# Designing a nanobody against a DUF4350 domain-containing protein

The target is a DUF4350 domain-containing protein.

Target sequence: MAGTPARPLVPEKLPVAIRASETVEGLARLYRKADARDRAATALRSTTRTRLAPLVGVPVSQAHAPEALLPALSAHLRGDGQSLHALLFGPPPSDDAALVRLADHLDALEREVRRP

Starting nanobody, numbered sequentially rather than by an antibody scheme: QVQLVESGGGLVQAGGSLRLSCAASGRASRLVIVGWFRQAPGKERESVAAINQINGSTHYADSVKGRFTISRDNSKNTVYLQMNSLKPEDTAVYYCAATEGFRKEVLPSDRYWGQGTQVTVSS

The predicted pose of the binder on its target:
Amino acid sequence: MAGTPARPLVPEKLPVAIRASETVEGLARLYRKADARDRAATALRSTTRTRLAPLVGVPVSQAHAPEALLPALSAHLRGDGQSLHALLFGPPPSDDAALVRLADHLDALEREVRRP
Amino acid sequence: QVQLVESGGGLVQAGGSLRLSCAASGRASRLVIVGWFRQAPGKERESVAAINQINGSTHYADSVKGRFTISRDNSKNTVYLQMNSLKPEDTAVYYCAATEGFRKEVLPSDRYWGQGTQVTVSS
Repeated sequence: MAGTPARPLVPEKLPVAIRASETVEGLARLYRKADARDRAATALRSTTRTRLAPLVGVPVSQAHAPEALLPALSAHLRGDGQSLHALLFGPPPSDDAALVRLADHLDALEREVRRP
Repeated sequence: QVQLVESGGGLVQAGGSLRLSCAASGRASRLVIVGWFRQAPGKERESVAAINQINGSTHYADSVKGRFTISRDNSKNTVYLQMNSLKPEDTAVYYCAATEGFRKEVLPSDRYWGQGTQVTVSS
């Protein structure tokens, strides 16, 4: 009778492939989710930079250069350049809630730039 | 719309500590700056501390530097003010305030305000 517990379980003797397969699949799902989030953030930032550039007199070809876009945005808003750098060129969001905040802040920035 | 609700005020003896909380609800993910103001009877409302939601930077009034610490728990949309070494001069109604704007100058009417929480420091 299998003594259940004593991990006869044997999980050490179990085919490593079974446990390894489960671990690899789990890691792959986590990686794909994080990768999709990073790509979404990159796309949101890129789209926002492209929309902002003409509003502040920056050629679209320079929309993705911080040294071109940020001074123009900061002058237009009379605002904090470090916040703008972090928002438009900062690291990818660490979780889904951070992605939502990023999207909302990008949207708010665009609205504020469009105000006279 | 955003609603701000303060908590954590009360009566404390000089030298003591309190921690204030400001819970944001509604479209809280839009907030750029969250901070604290205070107003003692007969005095003008004054800025106490603020935290930038985008880059995490903080600012403090000179009168509270070294004694007060502002912090945030992003998962709870809550900002805290840890108040240590309290003095009778810190007695005031403390208001949480927040803005969605990126400009340095923000009119008081452009901020969201909580209802305030009383802090009383007895000697």

All structures and binding outcomes here are computed predictions, not measurements.

## 1. R103L

Claim: the R103L variant, altered in CDR3, is a better predicted binder than the starting design. Agree or disagree?

Result: Disagree; it is predicted to bind worse. The arginine forms a salt bridge with target E112 and rests against target L77, whereas leucine finds no lasting partner. Losing both charge and reach probably explains the decline. The starting design remains the incumbent, the best so far.

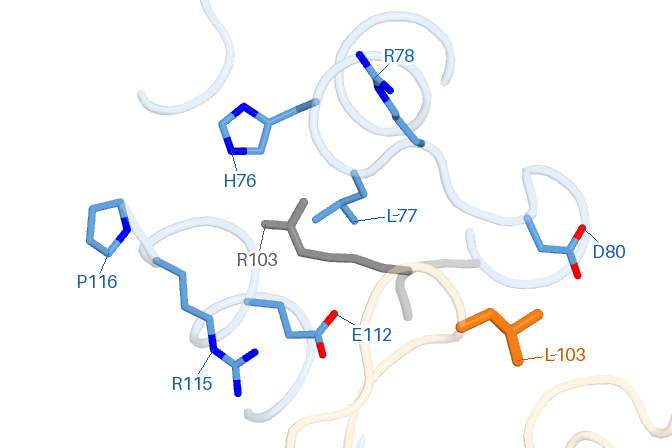
R103L near target L77 and E112, with the old side chain gray, the new one orange and target residues blue. These views use one predicted model apiece and draw its polar contacts as dashes; the discussion ignores those that don't recur across predictions.

## 2. F102L

Is F102L, in CDR3, predicted to be a gain-of-affinity substitution?

Result: No, predicted affinity is about unchanged. Phenylalanine lies against target L87, H105, A108 and L109; the smaller leucine keeps only L109, plus the backbone hydrogen bond to target E112. Binder R103 trades its salt bridge for a backbone bond. The contacts do not explain this tolerance, and phenylalanine stays.

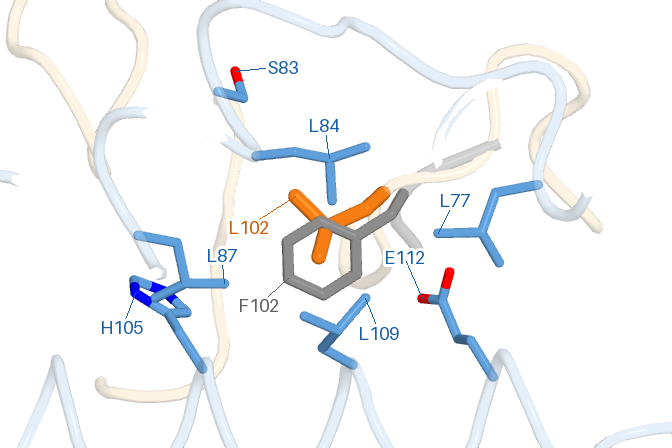
F102L among target L87, H105, L109 and E112.

## 3. S29D, L31E and N52R

Does combining S29D and L31E in CDR1 with N52R in CDR2 enhance predicted binding?

Result: No, it reduces predicted binding. Binder R52 gains a salt bridge to target D80, and E31 preserves a backbone bond to target H105. However, D29 replaces serine's hydrogen bond to target D104 with a meeting of negative charges. That repulsion may outweigh the gain, though the substitutions are not tested separately.

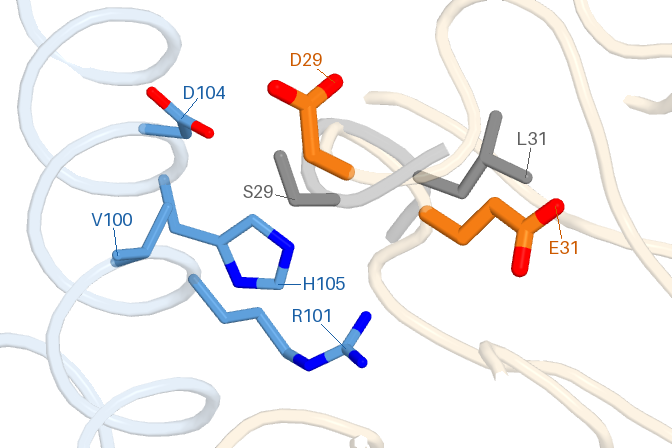
S29D and L31E beside target R101, D104 and H105.

## 4. L31I, I54V and F102D

Claim: the variant with L31I, I54V and F102D, one in each CDR, is a better predicted binder than the incumbent. Agree or disagree?

Result: Disagree; it is predicted to bind far worse. No reliable binding arrangement emerges, so its contacts are unknown. Placing a charged aspartate where phenylalanine meets target L87 and L109 is plausibly costly, but the blame cannot be assigned to it alone.

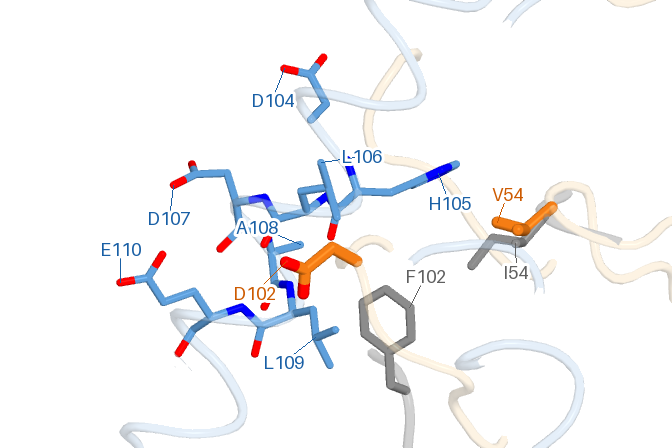
F102D and I54V laid onto the earlier design's pose, near target H105, A108 and L109.

## 5. Q53F

Is Q53F, in CDR2, expected to be a gain-of-affinity substitution?

Result: No, computed affinity is essentially unchanged. Glutamine only grazes target H105, and phenylalanine makes no consistent contact. Other contacts shuffle, but this position seems too peripheral for a hydrophobic ring to help. Glutamine stays.

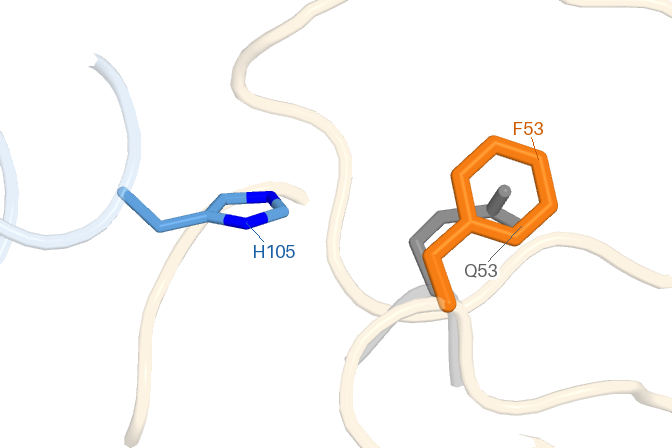
Q53F with target H105.

## 6. N52S, I54V and N55D

Does the CDR2 variant with N52S, I54V and N55D enhance modelled binding?

Result: Yes, it enhances modelled binding. Binder D55 hydrogen-bonds to target Q82 and sits against A86, residues the asparagine only brushes. Valine preserves isoleucine's contacts with target A86, L87 and H105, while serine gives up the hydrogen bond to target S83. The loop may fit better overall, though no single substitution can take the credit. All three enter the new incumbent.

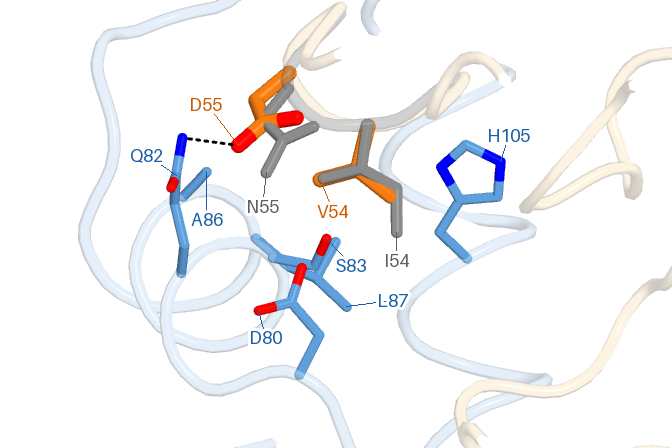
I54V and N55D near target Q82, A86, L87 and H105.

## 7. F102L

Claim: on this new background, the CDR3 variant F102L is a better predicted binder than the incumbent. Agree or disagree?

Result: Disagree; it is predicted to bind far worse. Leucine keeps the backbone bond to target E112 but exchanges the ring's contacts with target L87, H105, A108 and L109 for L84 alone. In variant 2 it still reaches target L109, so its tolerance appears to depend on how the surrounding binder seats it.

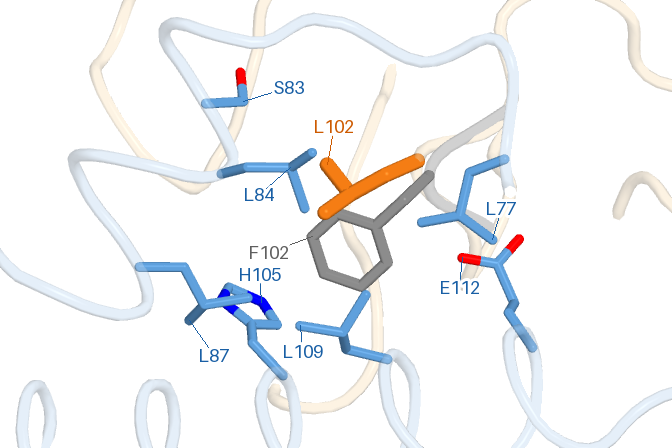
F102L among target L84, L87, H105 and L109.

## 8. S29W, L31I and S57L

Are S29W and L31I in CDR1, with S57L in CDR2, predicted to bring a gain of affinity?

Result: No, predicted affinity falls sharply. Tryptophan leans on target D104 without serine's hydrogen bond, and binder R30 loses its contact there. The contacts of binder positions 31 and 57 are unchanged. A bulky ring at a polar spot is the likeliest culprit, although it is not isolated.

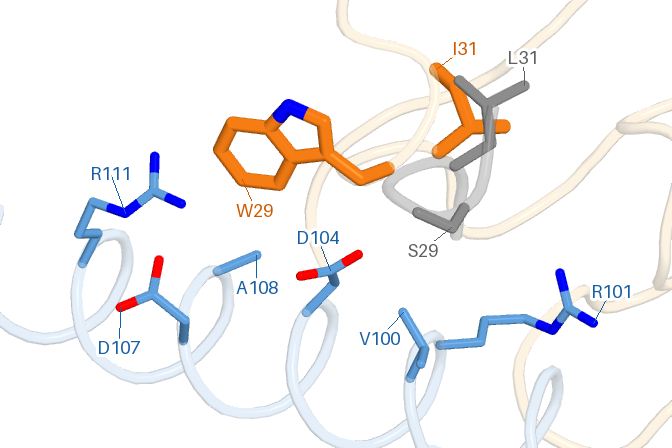
S29W and L31I near target V100, R101 and D104.

## 9. L31T, Q53L and G101N

Does the variant with L31T, Q53L and G101N, spanning all three CDRs, enhance computed binding?

Result: No, it greatly reduces computed binding. The asparagine settles against target E112, but binder F102 loses its backbone bond to that residue. Binder V54 and D55 leave target A86, and D55 approaches the similarly charged target D80. Together the substitutions seem to disturb neighbouring contacts.

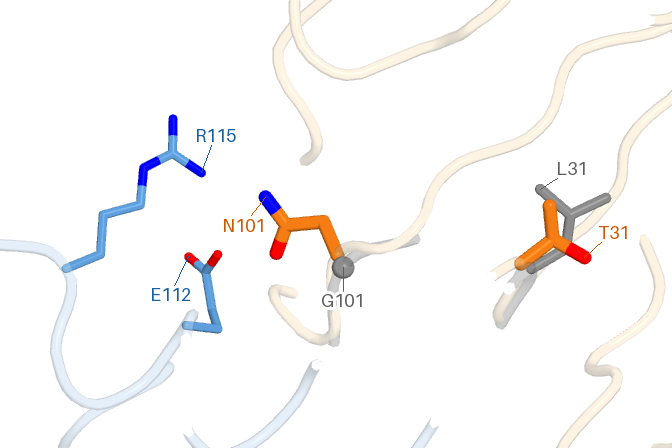
L31T and G101N with target E112 and R115.

## 10. D55P, S57R and F102I

Claim: the variant with D55P and S57R in CDR2 and F102I in CDR3 is a better predicted binder than the incumbent. Agree or disagree?

Result: Disagree; it is expected to bind far worse. It cannot be placed on the target with confidence. Proline removes the side chain that hydrogen-bonds to target Q82 and constrains the backbone, while isoleucine lacks the ring that meets target L87 and L109. Either could contribute, as could the added arginine.

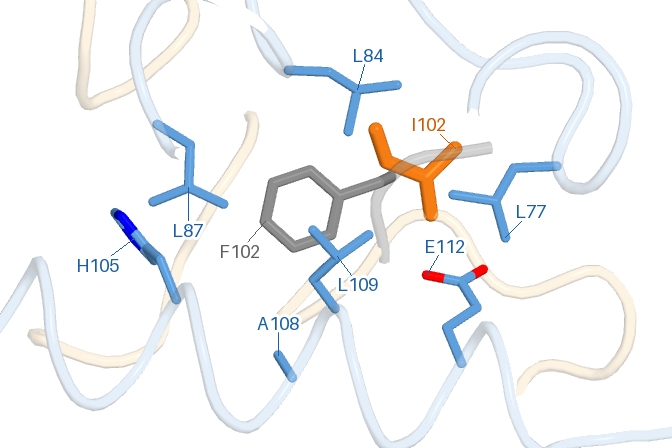
F102I laid onto the earlier design's pose, among target L87, H105 and L109.

## 11. G101R

Is G101R, in CDR3, predicted to be a gain-of-affinity substitution?

Result: Yes, predicted affinity improves. Glycine scarcely reaches target E112, whereas arginine lies against it. A long, positive side chain plausibly suits this acidic residue well enough to offset the nearby positive charge of target R115. G101R joins the incumbent.

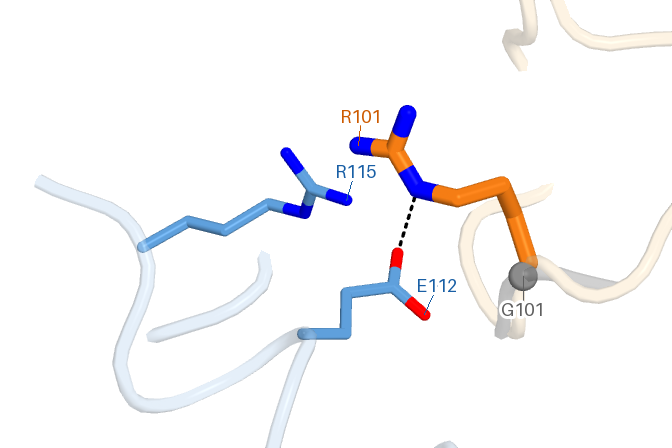
G101R beside target E112 and R115.

## 12. F102Y

Does the CDR3 variant F102Y enhance predicted binding to the target?

Result: No, it reduces predicted binding severely. Tyrosine retains target L87, A108 and L109 and hydrogen-bonds to the backbone of target H105. Yet it loses contact with target L84, along with the backbone bonds to target Q82 and E112. Accommodating a hydroxyl in this largely hydrophobic site may pull the loop out of position.

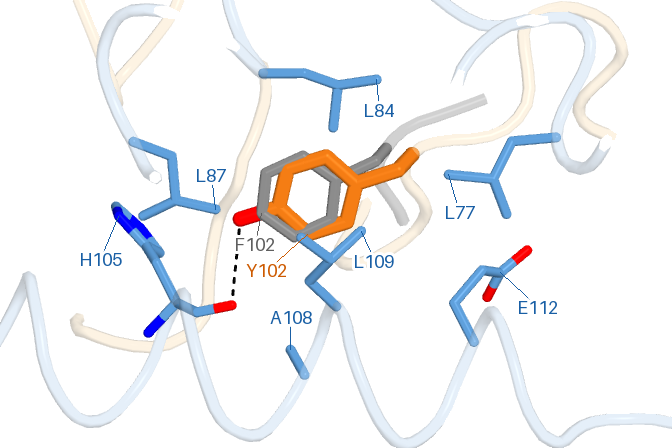
F102Y among target L84, L87, H105, A108 and L109.

## 13. S57N

Claim: the CDR2 variant S57N is a better predicted binder than the incumbent. Agree or disagree?

Result: Disagree; the prediction is about equal. Serine skims target S83, and asparagine skims target Q82. Swapping small polar residues at the rim apparently matters little, and serine stays.

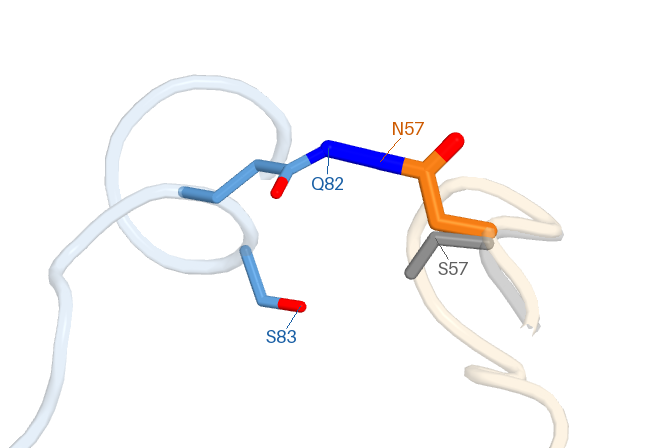
S57N near target Q82 and S83.

## 14. F102V

Is F102V, in CDR3, expected to be a gain-of-affinity substitution?

Result: No, modelled affinity drops steeply. Valine holds none of phenylalanine's contacts, including those with target L84, L87 and L109. The binder shifts, its CDR2 leaving target A86 and its R101 leaving target E112. This suggests that the ring anchors the interface and that valine is too short to replace it.

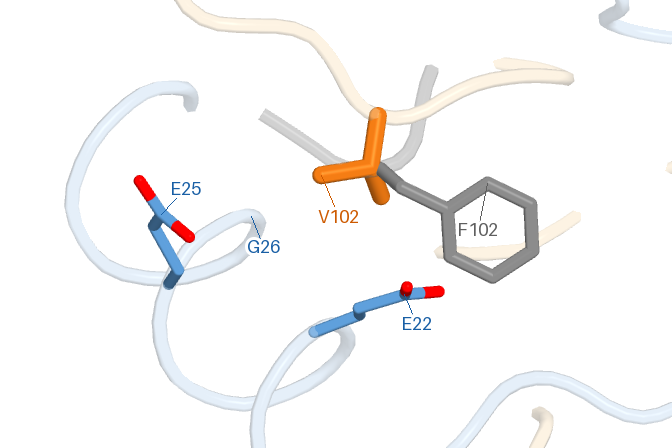
F102V with the old binder laid onto the new pose, near target E22, E25 and G26.

## 15. V54I, D55N and S57K

Does the CDR2 variant with V54I, D55N and S57K enhance computed binding?

Result: No, it reduces computed binding. Lysine gains a hydrogen bond to target Q82, but asparagine loses aspartate's bond to target S83, and isoleucine also loses touch with that serine. Two of these substitutions undo parts of variant 6, hinting that those parts matter, though S57K confounds the comparison.

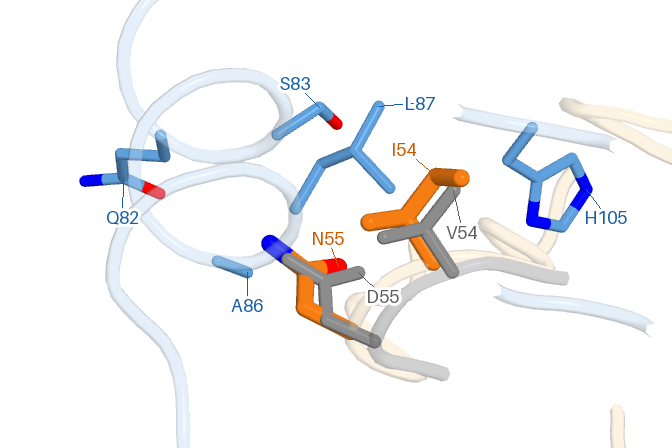
V54I and D55N beside target Q82, S83, A86 and L87.

## 16. S29E

Claim: the CDR1 variant S29E is a better predicted binder than the incumbent. Agree or disagree?

Result: Disagree; it is predicted to bind far worse. Serine touches target R101 and hydrogen-bonds to target D104. Glutamate loses both interactions and brings its negative charge close to that aspartate. This lone substitution supports the inference from variants 3 and 8 that the position prefers a small hydrogen-bond donor.

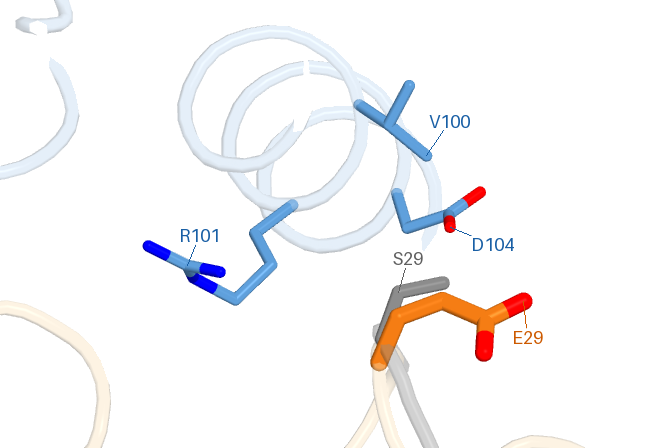
S29E with target V100, R101 and D104.

## 17. I33T

Is I33T, in CDR1, predicted to be a gain-of-affinity substitution?

Result: Yes, predicted affinity rises. Isoleucine presses against target Q82, while threonine has no persistent partner. Elsewhere, binder S29 gains target V100 and binder F102 gains target E112, although CDR2 leaves target A86 and binder R101 stops packing against target E112. Removing a hydrophobic group beside a polar residue may let the binder resettle, but the contacts offer no clear explanation. I33T joins the incumbent.

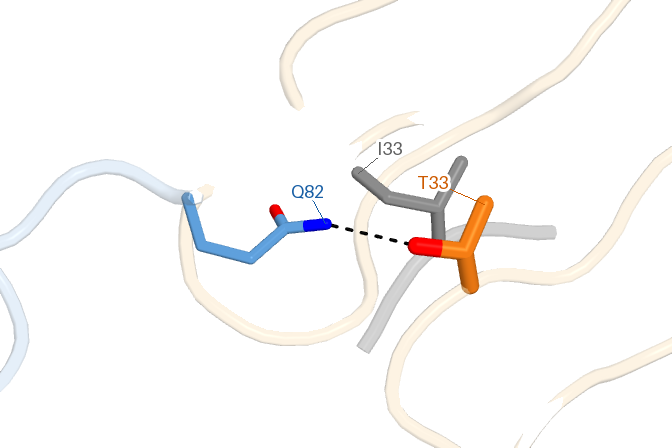
I33T near target Q82.

## 18. R30K, S52D and V54A

Does combining R30K in CDR1 with S52D and V54A in CDR2 enhance modelled binding?

Result: No, it reduces modelled binding. Lysine avoids arginine's closeness to the positive target R111, aspartate hydrogen-bonds to target S83, and binder R103 gains a salt bridge to target E112. However, alanine hardly reaches target H105, and binder K104 loses its salt bridge to target D80. These losses may outweigh the gains, with no single substitution clearly responsible.

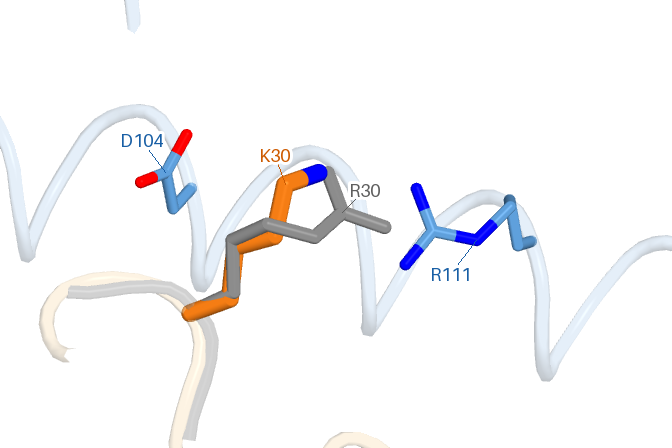
R30K beside target D104 and R111.

## 19. D55K

Claim: the CDR2 variant D55K is a better predicted binder than the incumbent. Agree or disagree?

Result: Disagree; predicted binding is about equal. Lysine gives up the hydrogen bond to target S83 but lies along it and target A86. Binder F102 gains target L77, while binder K104 loses its salt bridge. Negative charge therefore seems dispensable at position 55, though the incumbent keeps aspartate.

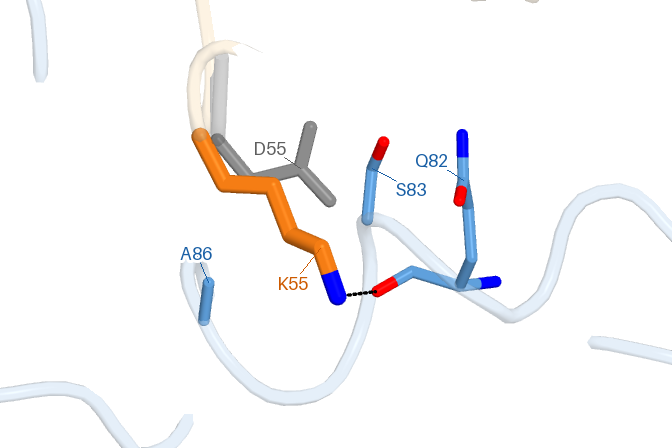
D55K near target Q82, S83 and A86.

## What this target wants from a binder

The best design is variant 17, carrying I33T, N52S, I54V, N55D and G101R. It is predicted to bind far better than the start, with a confidently modelled interface.

Its sequence: QVQLVESGGGLVQAGGSLRLSCAASGRASRLVTVGWFRQAPGKERESVAAISQVDGSTHYADSVKGRFTISRDNSKNTVYLQMNSLKPEDTAVYYCAATERFRKEVLPSDRYWGQGTQVTVSS

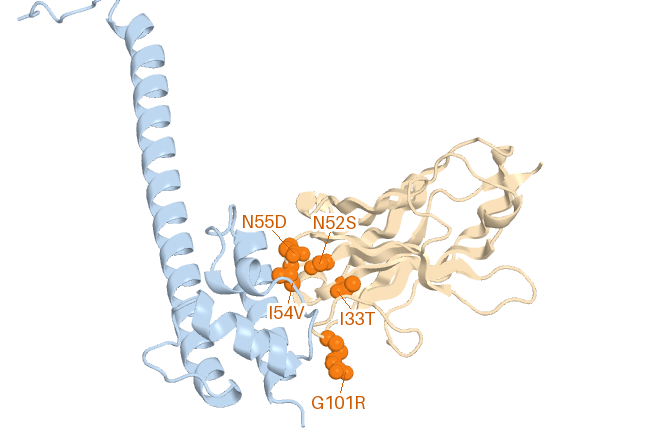
The whole final complex, with the target pale blue, the binder pale orange and side chains that differ from the start as orange spheres.

Above all, the predictions favor phenylalanine at binder position 102, against the hydrophobic patch of target L84, L87 and L109. Around it they favor positive CDR3 side chains: binder R101 forms a salt bridge with target E112, and binder K104 with target D80, although K104 is never substituted. Arginine is also preferred to leucine at binder position 103.

In CDR1, they favor serine at 29, donating a hydrogen bond to target D104, and threonine over isoleucine at 33. Binder R30 also rests on target D104, L31 reaches target H105 through its backbone, and framework N74 touches target R101. In CDR2, they favor S52, V54 and D55 as a set, with valine against target H105 and aspartate bonded to target S83, though lysine serves about equally at 55.

The predictions argue against acidic residues at binder position 29, and probably bulky ones too. They most consistently discourage replacing F102, where tyrosine and valine are very costly and leucine is tolerated only in the starting background.